A binder for this site on a phage tail protein from Histophilus somni has to deal with two kinds of chemistry at once. The target's strands carry aromatic rings, which are best shielded from water, next to acidic side chains, which are costly to bury without a polar partner.

Target sequence: MRLKYQDLTDHLVAKLPPRYQANFYSWMDDGEMIDEGKIVTDKGEILFYLEYSAELFFHELPFKQINPLQIMAAINLWLAENDLERYMQDEYKTPFDLTLLDDELADLSFTLKFREPIYLNQMTETEKDLDTETEIWTAETVQEIDVLAEIEK

The starting design is a helical minibinder of 91 residues: FDLARELVRTLRSEAGLRALYNRFRNLKGRRAYYRAAEAEMRGKSDRRRARAMQFLHKVKKIARGPFNDAAVEQLRRLLRSYLRRAARDDQ

Here is the predicted structure of the unmutated complex.
């Protein structure tokens, strides 16, 4: 199962020069599991909605070779094709931060809010292994450990 | 350069947190910190590198706001969270 931000990430990676791809990062930030009760659609039963923020980060972007406006256009076109619901929910703004580092390089980041239904049929009848798809969950699901007890001064 | 060690030192006091905050408000200071952390993470897994970059980006976001009690607490939580994950990854 893949989230919209992961599909957008793959789409953008495919458009980037291979040498630059390692400088592009994405991750899920804050999220909420929204349970609206049992909802049955022609696509199946919705278990819950996942509402989350995703960050896209272009570290040291060579902006004379990879135009930031072309990145913005690629994101906008992908969203228009793949996230039509955002334009109905007053969530169509995509904040960005462009910081020029020098005459050749910039840091560029985008914050994207998504709201997606999670369908029952996407959770297969085969064993639901909680460590499957771990890349989705890495930063926000770490169990608390007493960090001060494990770290020297 | 060892990001985890630098962050342990930073957590010792509010003065350490202010120094990190001020470094991230200065473009040269922030860029140097990013490059040092990325160089250390080069040759580690893509996941470890991404976690470091994610952490540094979150520090940058906090540093854009005022240095108040809320920012101090946000920085402490963020540094502790990163250090817990870094210790786990060294497993």
């Amino acid at each position: 199962m893949r989230l919209k931000y992961q599909d957008l990430t793959d789409h953008l990676v495919a458009k980037l020069p291979p040498r630059y791809q390692a400088n592009f990062y994405s991750w899920m930030d804050d999220g909420e599991m929204i349970d609206e009760g049992k909802i049955v659609t022609d696509k199946g039963e919705i278990l819950f909605y996942l509402e989350y923020s995703a960050e896209l980060f272009f570290h040291e972007l060579p902006f004379k070779q990879i135009n930031p406006l072309q990145i913005m256009a690629a994101i906008n076109l992908w969203l228009a094709e793949n996230d039509l619901e955002r334009y109905m929910q007053d969530e169509y703004k995509t904040p960005f931060d462009l910081t020029l580092l020098d005459d050749e390089l910039a840091d560029l980041s985008f914050t994207l809010k998504f709201r997606e239904p999670i369908y029952l049929n996407q959770m297969t009848e085969t064993e639901k292994d909680l460590d499957t798809e771990t890349e989705i969950w890495t930063a926000e699901t770490v169990q608390e450990i007493d960090v001060l007890a494990e770290i020297e001064k | 350069f060892d990001l985890a060690r630098e962050l342990v030192r930073t957590l010792r006091s509010e003065a350490g947190l202010r120094a990190l905050y001020n470094r991230f408000r200065n473009l040269k200071g922030r860029r140097a910190y990013y490059r040092a952390a990325e160089a250390e993470m080069r040759g580690k897994s893509d996941r470890r590198r991404a976690r470091a970059m994610q952490f540094l980006h979150k520090v940058k976001k906090i540093a854009r706001g005022p240095f108040n009690d809320a920012a101090v607490e946000q920085l402490r939580r963020l540094l502790r969270s990163y250090l817990r994950r870094a210790a786990r990854d060294d497993q």

Helices 3 and 4 of the binder lie against the target's aromatic Y25, W27 and F57, with basic side chains reaching to the surrounding acids. All structures and effects on binding described here are a model's plausible estimates, and none has been measured. Each mutant is made from, and compared with, the best design so far, called the template. Mutated positions always belong to the binder.

## Mutant 1: positions 38, 50 and 58

With E to A at position 38, A to S at position 50 and K to E at position 58, predicted binding is greatly reduced. In the template, E38 hydrogen bonds to the target's Y25 and H59, A50 rests on Y25, and K58 forms a salt bridge with the target's D29. The mutant cannot be placed reliably, so its contacts are unknown. Putting an acid beside D29 is a plausible cost, though the mutations cannot be separated.

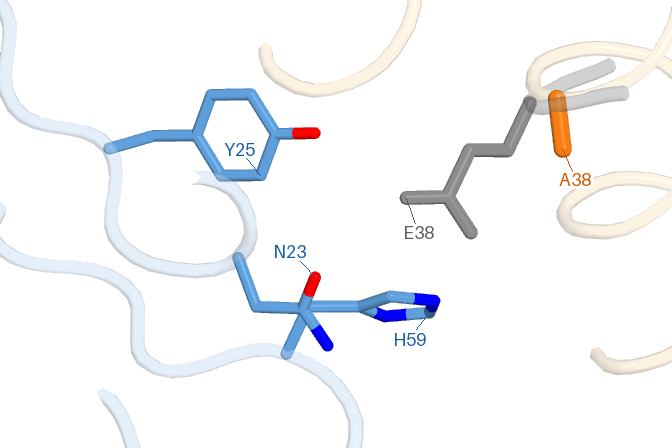
E to A at position 38, overlaid on the template's pose near N23, Y25 and H59, with the old side chain gray, the new one orange and target residues blue. The close-ups each come from a single predicted structure, whose polar contacts are dashed; the description keeps to bonds found in a majority of the models.

## Mutant 2: positions 34, 58 and 84

The combination of Y to N at position 34, K to H at position 58 and R to Y at position 84 scores far below the template, with no dependable pose. It removes a ring that lies against the target's F57 and H59, while the shorter, mostly neutral histidine is unlikely to replace the lysine's salt bridge to target D29. The binder's R84 only grazes target V147.

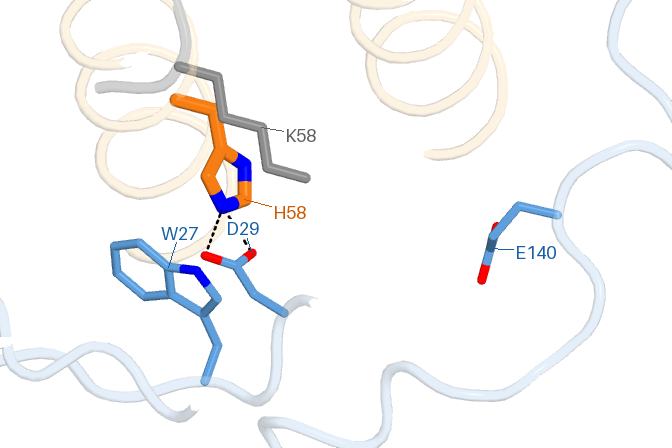
K to H at position 58, with the target's W27, D29 and E140.

## Mutant 3: positions 35, 38 and 54

Introducing R to Y at position 35, E to W at position 38 and Q to F at position 54 is strongly disfavored by the calculation. The original residues supply, in order, a salt bridge to target E60, hydrogen bonds to Y25 and H59, and contact with W27. Rings might seem suited to an aromatic surface, but their bulk may crowd it, and the model finds no convincing fit.

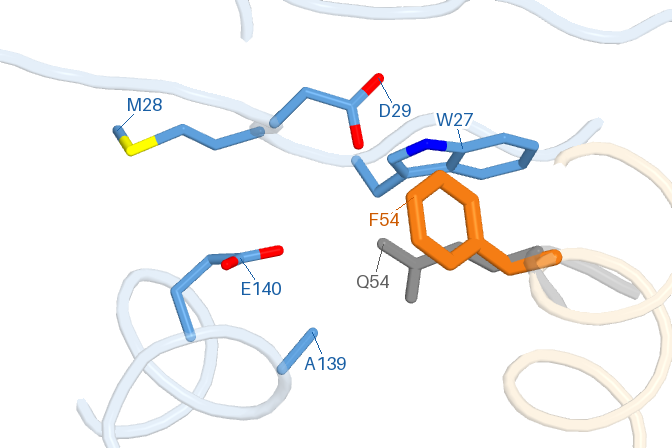
Q to F at position 54, overlaid on the template's pose near the target's W27, M28 and D29.

## Mutant 4: positions 54, 57 and 80

Predicted binding falls sharply with Q to W at position 54, H to Y at position 57 and R to I at position 80, and the placement becomes uncertain. The binder's H57 sits among the target's W27, E55 and F57 and hydrogen bonds to E55. Tyrosine holds its polar group farther out and may miss that bond, while a neighboring tryptophan adds bulk. Binder R80 has no consistent target contact.

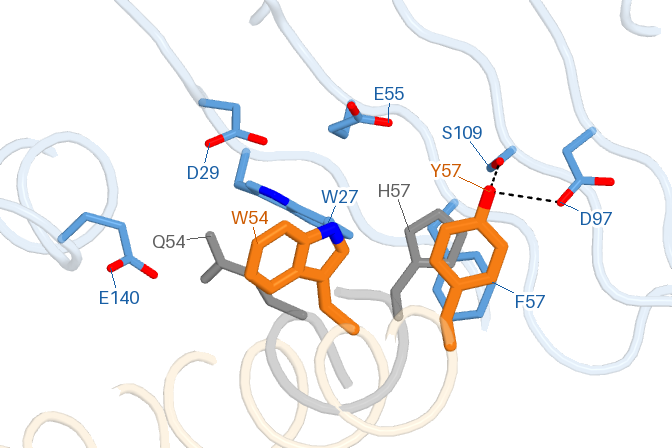
H to Y at position 57 and Q to W at position 54, with the target's W27, D29, E55 and F57.

## Mutant 5: position 83

A lone mutation, L to F at position 83, scores below the template. This leucine in helix 5 has no lasting contact with the target, and the mutant's pose is unresolved, so the contacts do not explain the loss.

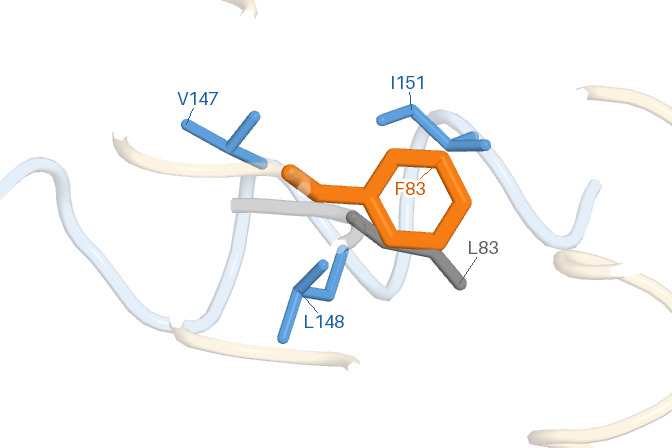
L to F at position 83, with the target's V147, L148 and I151.

## Mutant 6: positions 12 and 54

Pairing R to Y at position 12 with Q to V at position 54 reduces predicted binding. In the template, R12 has no regular partner on the target, while Q54 lies against target W27. Valine is shorter, nonpolar and less comfortable in a helix, which could matter, but there is no trustworthy structure to check.

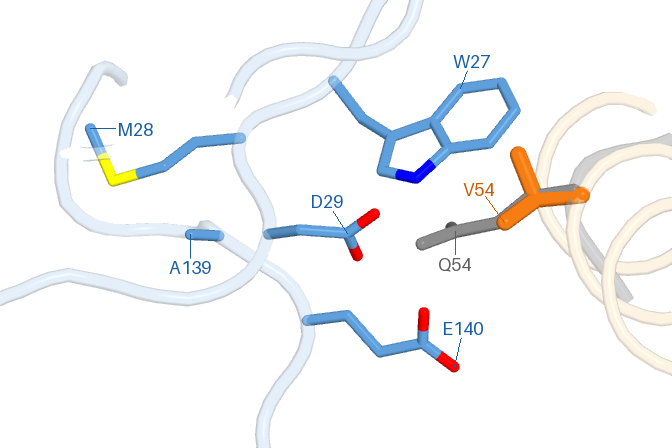
Q to V at position 54, with the target's W27, M28 and D29.

## Mutant 7: positions 38, 83 and 84

The mutant with E to G at position 38, L to N at position 83 and R to D at position 84 scores far below the template and has no well-defined placement. Glycine leaves no side chain to meet the target's Y25 and H59. The other two positions contribute little direct contact, but all three new residues are poorer helix formers, so the fold may suffer too.

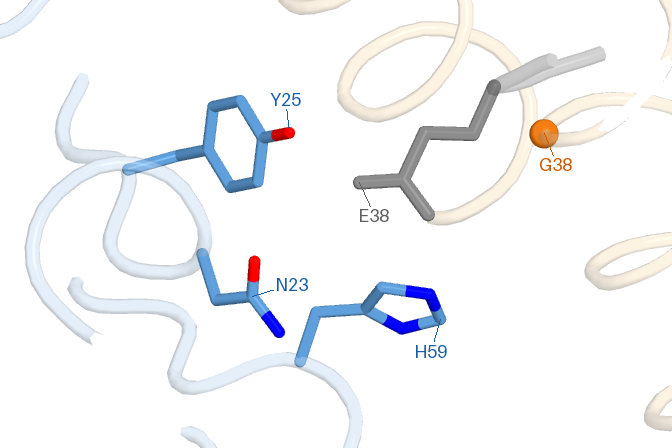
E to G at position 38, with the target's N23, Y25 and H59.

## Mutant 8: positions 54, 57 and 80

Here Q to L at position 54, H to N at position 57 and R to L at position 80 greatly reduce predicted binding. The pose is again in doubt. Asparagine can hydrogen bond, but lacks the ring that H57 sets against the target's W27 and F57. Histidine may suit this spot by doing both jobs, although both of its replacements come with mutations at 54 and 80.

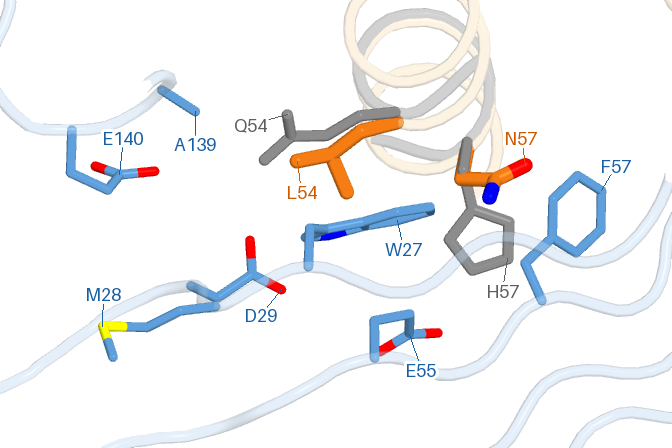
Q to L at position 54 and H to N at position 57, overlaid on the template's pose near the target's W27, E55 and F57.

## Mutant 9: positions 38 and 53

The calculation disfavors E to R at position 38 together with M to I at position 53. The binder moves to a different pose, where R38 hydrogen bonds to target N23 and leans on H59, in place of the glutamate's bonds to Y25 and H59. I53 touches the target's Y25 and F57, whereas methionine touches Y25 and H59. A rigid, branched side chain may fit these rings less well, but either mutation could be responsible.

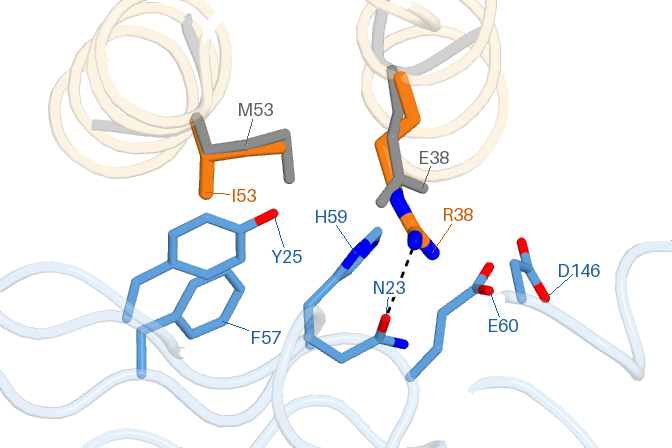
E to R at position 38 and M to I at position 53, with the old binder overlaid on the new pose near the target's N23, Y25, F57 and H59.

## Mutant 10: positions 31 and 47

With R to L at position 31 and R to S at position 47, the design scores far below the template and cannot be docked with any certainty. The binder's R31 bridges the target's E60 and D102 while also lying against L101. Leucine can offer only the nonpolar part of that interaction. This is the likelier cost, since R47 merely brushes target T138.

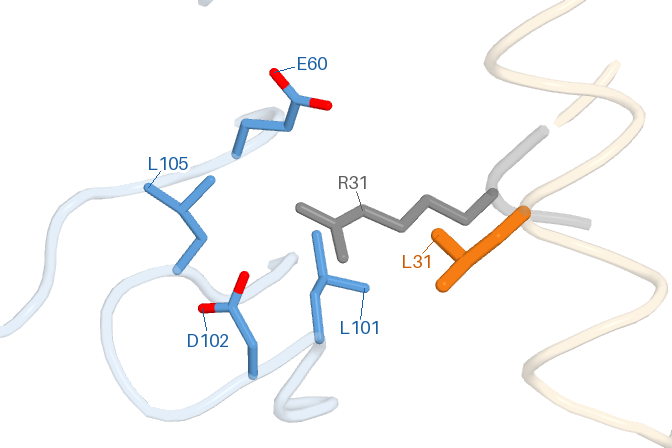
R to L at position 31, with the target's E60, L101 and D102.

## Mutant 11: positions 38, 61 and 87

Combining E to R at position 38, K to M at position 61 and A to P at position 87 is heavily disfavored by the calculation. The glutamate that bonds to target Y25 and H59 is gone, and methionine lacks the charge that pairs K61 with target E55. A87 has no stable target contact, but proline may distort helix 5. No reliable pose emerges to separate these effects.

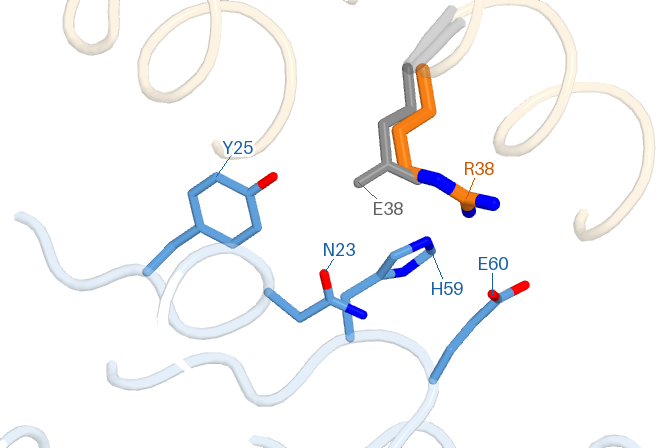
E to R at position 38, overlaid on the template's pose near the target's N23, Y25, H59 and E60.

## Mutant 12: positions 60 and 64

Predicted binding is much reduced by K to L at position 60 and R to N at position 64. Both original residues form salt bridges with target D97. The mutant's placement is unclear, but with both charges removed, that acid probably has no counterpart on the binder.

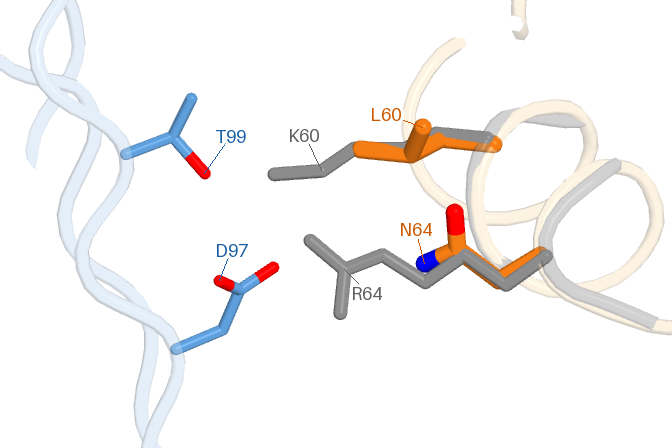
R to N at position 64 and K to L at position 60, overlaid on the template's pose near the target's D97 and T99.

## Mutant 13: positions 58 and 80

The pair K to E at position 58 and R to Y at position 80 scores below the template, without a credible pose. Since binder R80 makes no sustained target contact, the simplest inference is that attraction to target D29 becomes repulsion. Every mutant lacking K58 so far has lost ground, though none changes it alone.

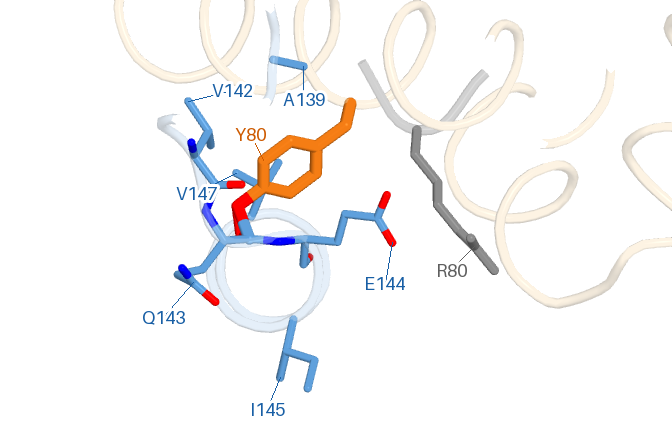
R to Y at position 80, with the target's A139, V142, I145 and V147.

## Mutant 14: position 50

A single mutation, A to T at position 50, improves predicted binding. Alanine rests on target Y25, but the binder now repositions and threonine rests on W27. In the new pose, binder M53 also reaches target F57, and Q54 hydrogen bonds to the backbone of target M28. A slightly larger side chain seems to seat helix 4 better on the rings. Serine at this position in mutant 1 is not a fair comparison, given its companion mutations. T50 enters the template.

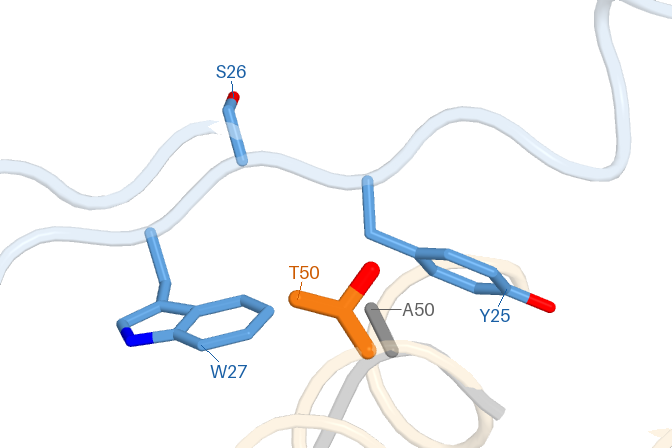
A to T at position 50, with the target's Y25, S26 and W27.

## Mutant 15: positions 38 and 54

Adding E to L at position 38 and Q to K at position 54 gives a mutant that scores above the new template. L38 trades hydrogen bonds to target Y25 and H59 for nonpolar contact with H59, so those bonds are dispensable here. K54 keeps the glutamine's contact with target W27 and its bond to the M28 backbone, but not its hydrogen bond to D29. Elsewhere, binder M53 gains contact with W27, and R35 loses some packing against target E60.

Lysine offers both a hydrocarbon stem and a donor at its tip, unlike the hydrophobic residues tried at 54. Both mutations also make the binder more positive against an acidic surface. Either may account for the gain, and both are kept.

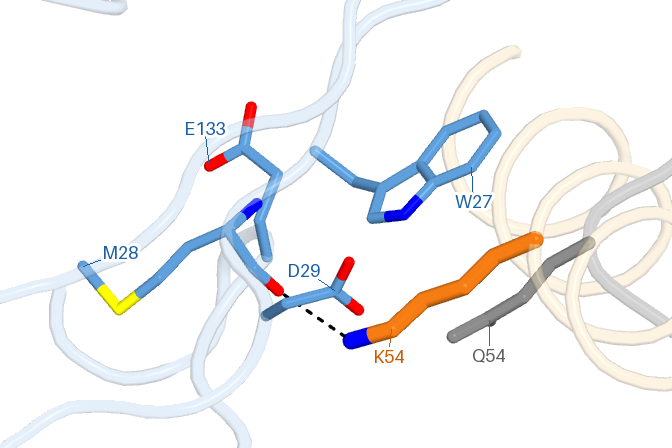
Q to K at position 54, with the target's W27, M28, D29 and E133.

## Mutant 16: positions 34, 69 and 90

The calculation favors Y to T at position 34, D to E at position 69 and D to R at position 90. T34 gives up the tyrosine's contact with target F57 and only skims H59, while position 69 has no persistent target contact before or after. The binder settles differently, and R90 now lies on target I151 and hydrogen bonds to its backbone, where the aspartate had no partner. In helix 1, A4 also meets I151, and R5 bonds to the backbones of target I151 and K153.

The gain plausibly comes from this added hold on the target's C-terminal helix, though no mutation is isolated. The ring at 34 is evidently not required in this setting. All three mutations join the template.

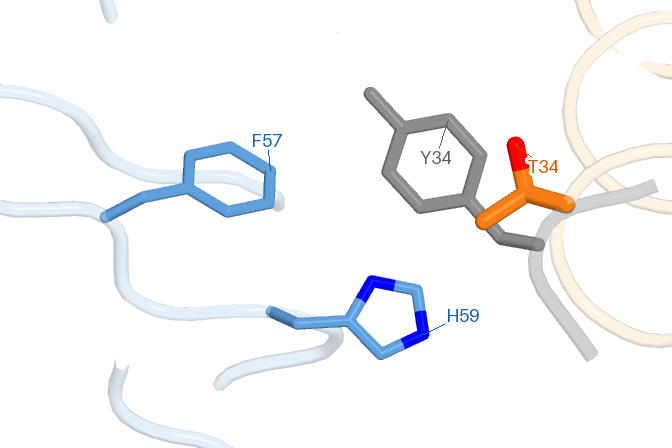
Y to T at position 34, with the target's F57 and H59.

## Mutant 17: position 8

With V to A at position 8, predicted binding is essentially unchanged. Valine sits against the target's L148 and I151, whereas alanine makes only glancing contact with these and E152. That packing appears to contribute little, and the template retains V8.

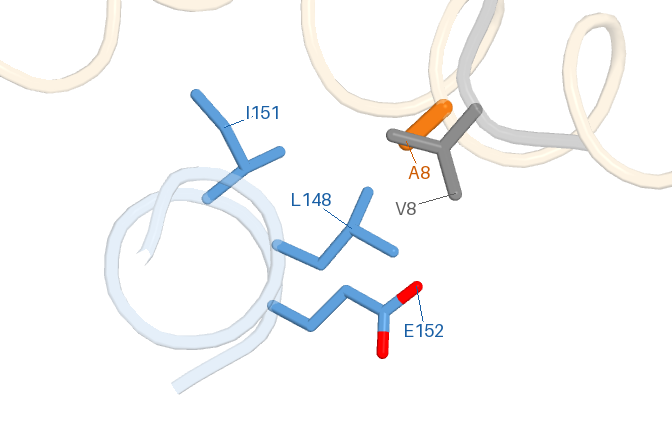
V to A at position 8, with the target's L148, I151 and E152.

## What this target asks of a binder

The best design is mutant 16, which carries T34, L38, T50, K54, E69 and R90. It scores far above the starting design and has a confidently predicted interface.

Final sequence: FDLARELVRTLRSEAGLRALYNRFRNLKGRRAYTRAALAEMRGKSDRRRTRAMKFLHKVKKIARGPFNEAAVEQLRRLLRSYLRRAARDRQ

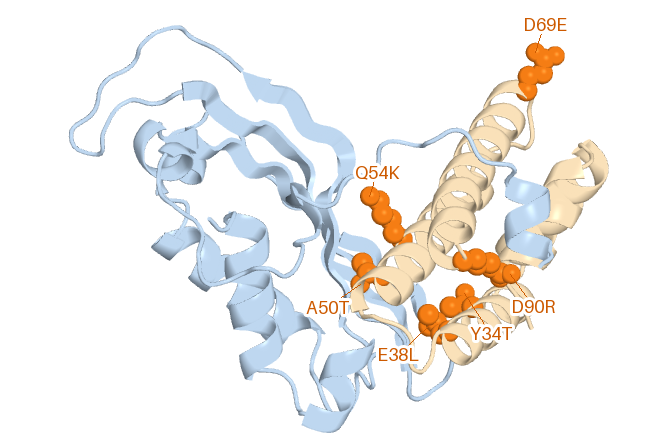
The final complex, with the target pale blue, the binder pale orange and side chains that differ from the start as orange spheres.

The predictions favor a core built on helix 4. Threonine at 50 meets the target's W27, flexible methionine at 53 spans Y25, W27, F57 and H59, and histidine at 57 combines ring contact with a bond to E55. From helix 3, leucine at 38 covers target H59. Only T50 has its benefit shown in isolation.

Around this core, the predictions favor long, basic side chains. In the final model, binder K54 and K58 both pair with target D29, K61 with E55, R64 with D97, R31 with E60 and D102, and R35 with E60. Helices 1 and 5 add a second patch, where binder R5 and R90 donate hydrogen bonds to the backbone at the target's C-terminal end, and A4 and A87 lie against target I151. Position 8 tolerates either valine or alanine.

The calculations disfavor mutants that neutralize or reverse the charges facing the target's acids, replace H57, put a hydrophobic residue at 54, or disturb L83. Most of that evidence comes from combined mutations with uncertain poses. Overall, it points to modestly sized side chains over the target's rings, bordered by positive charge.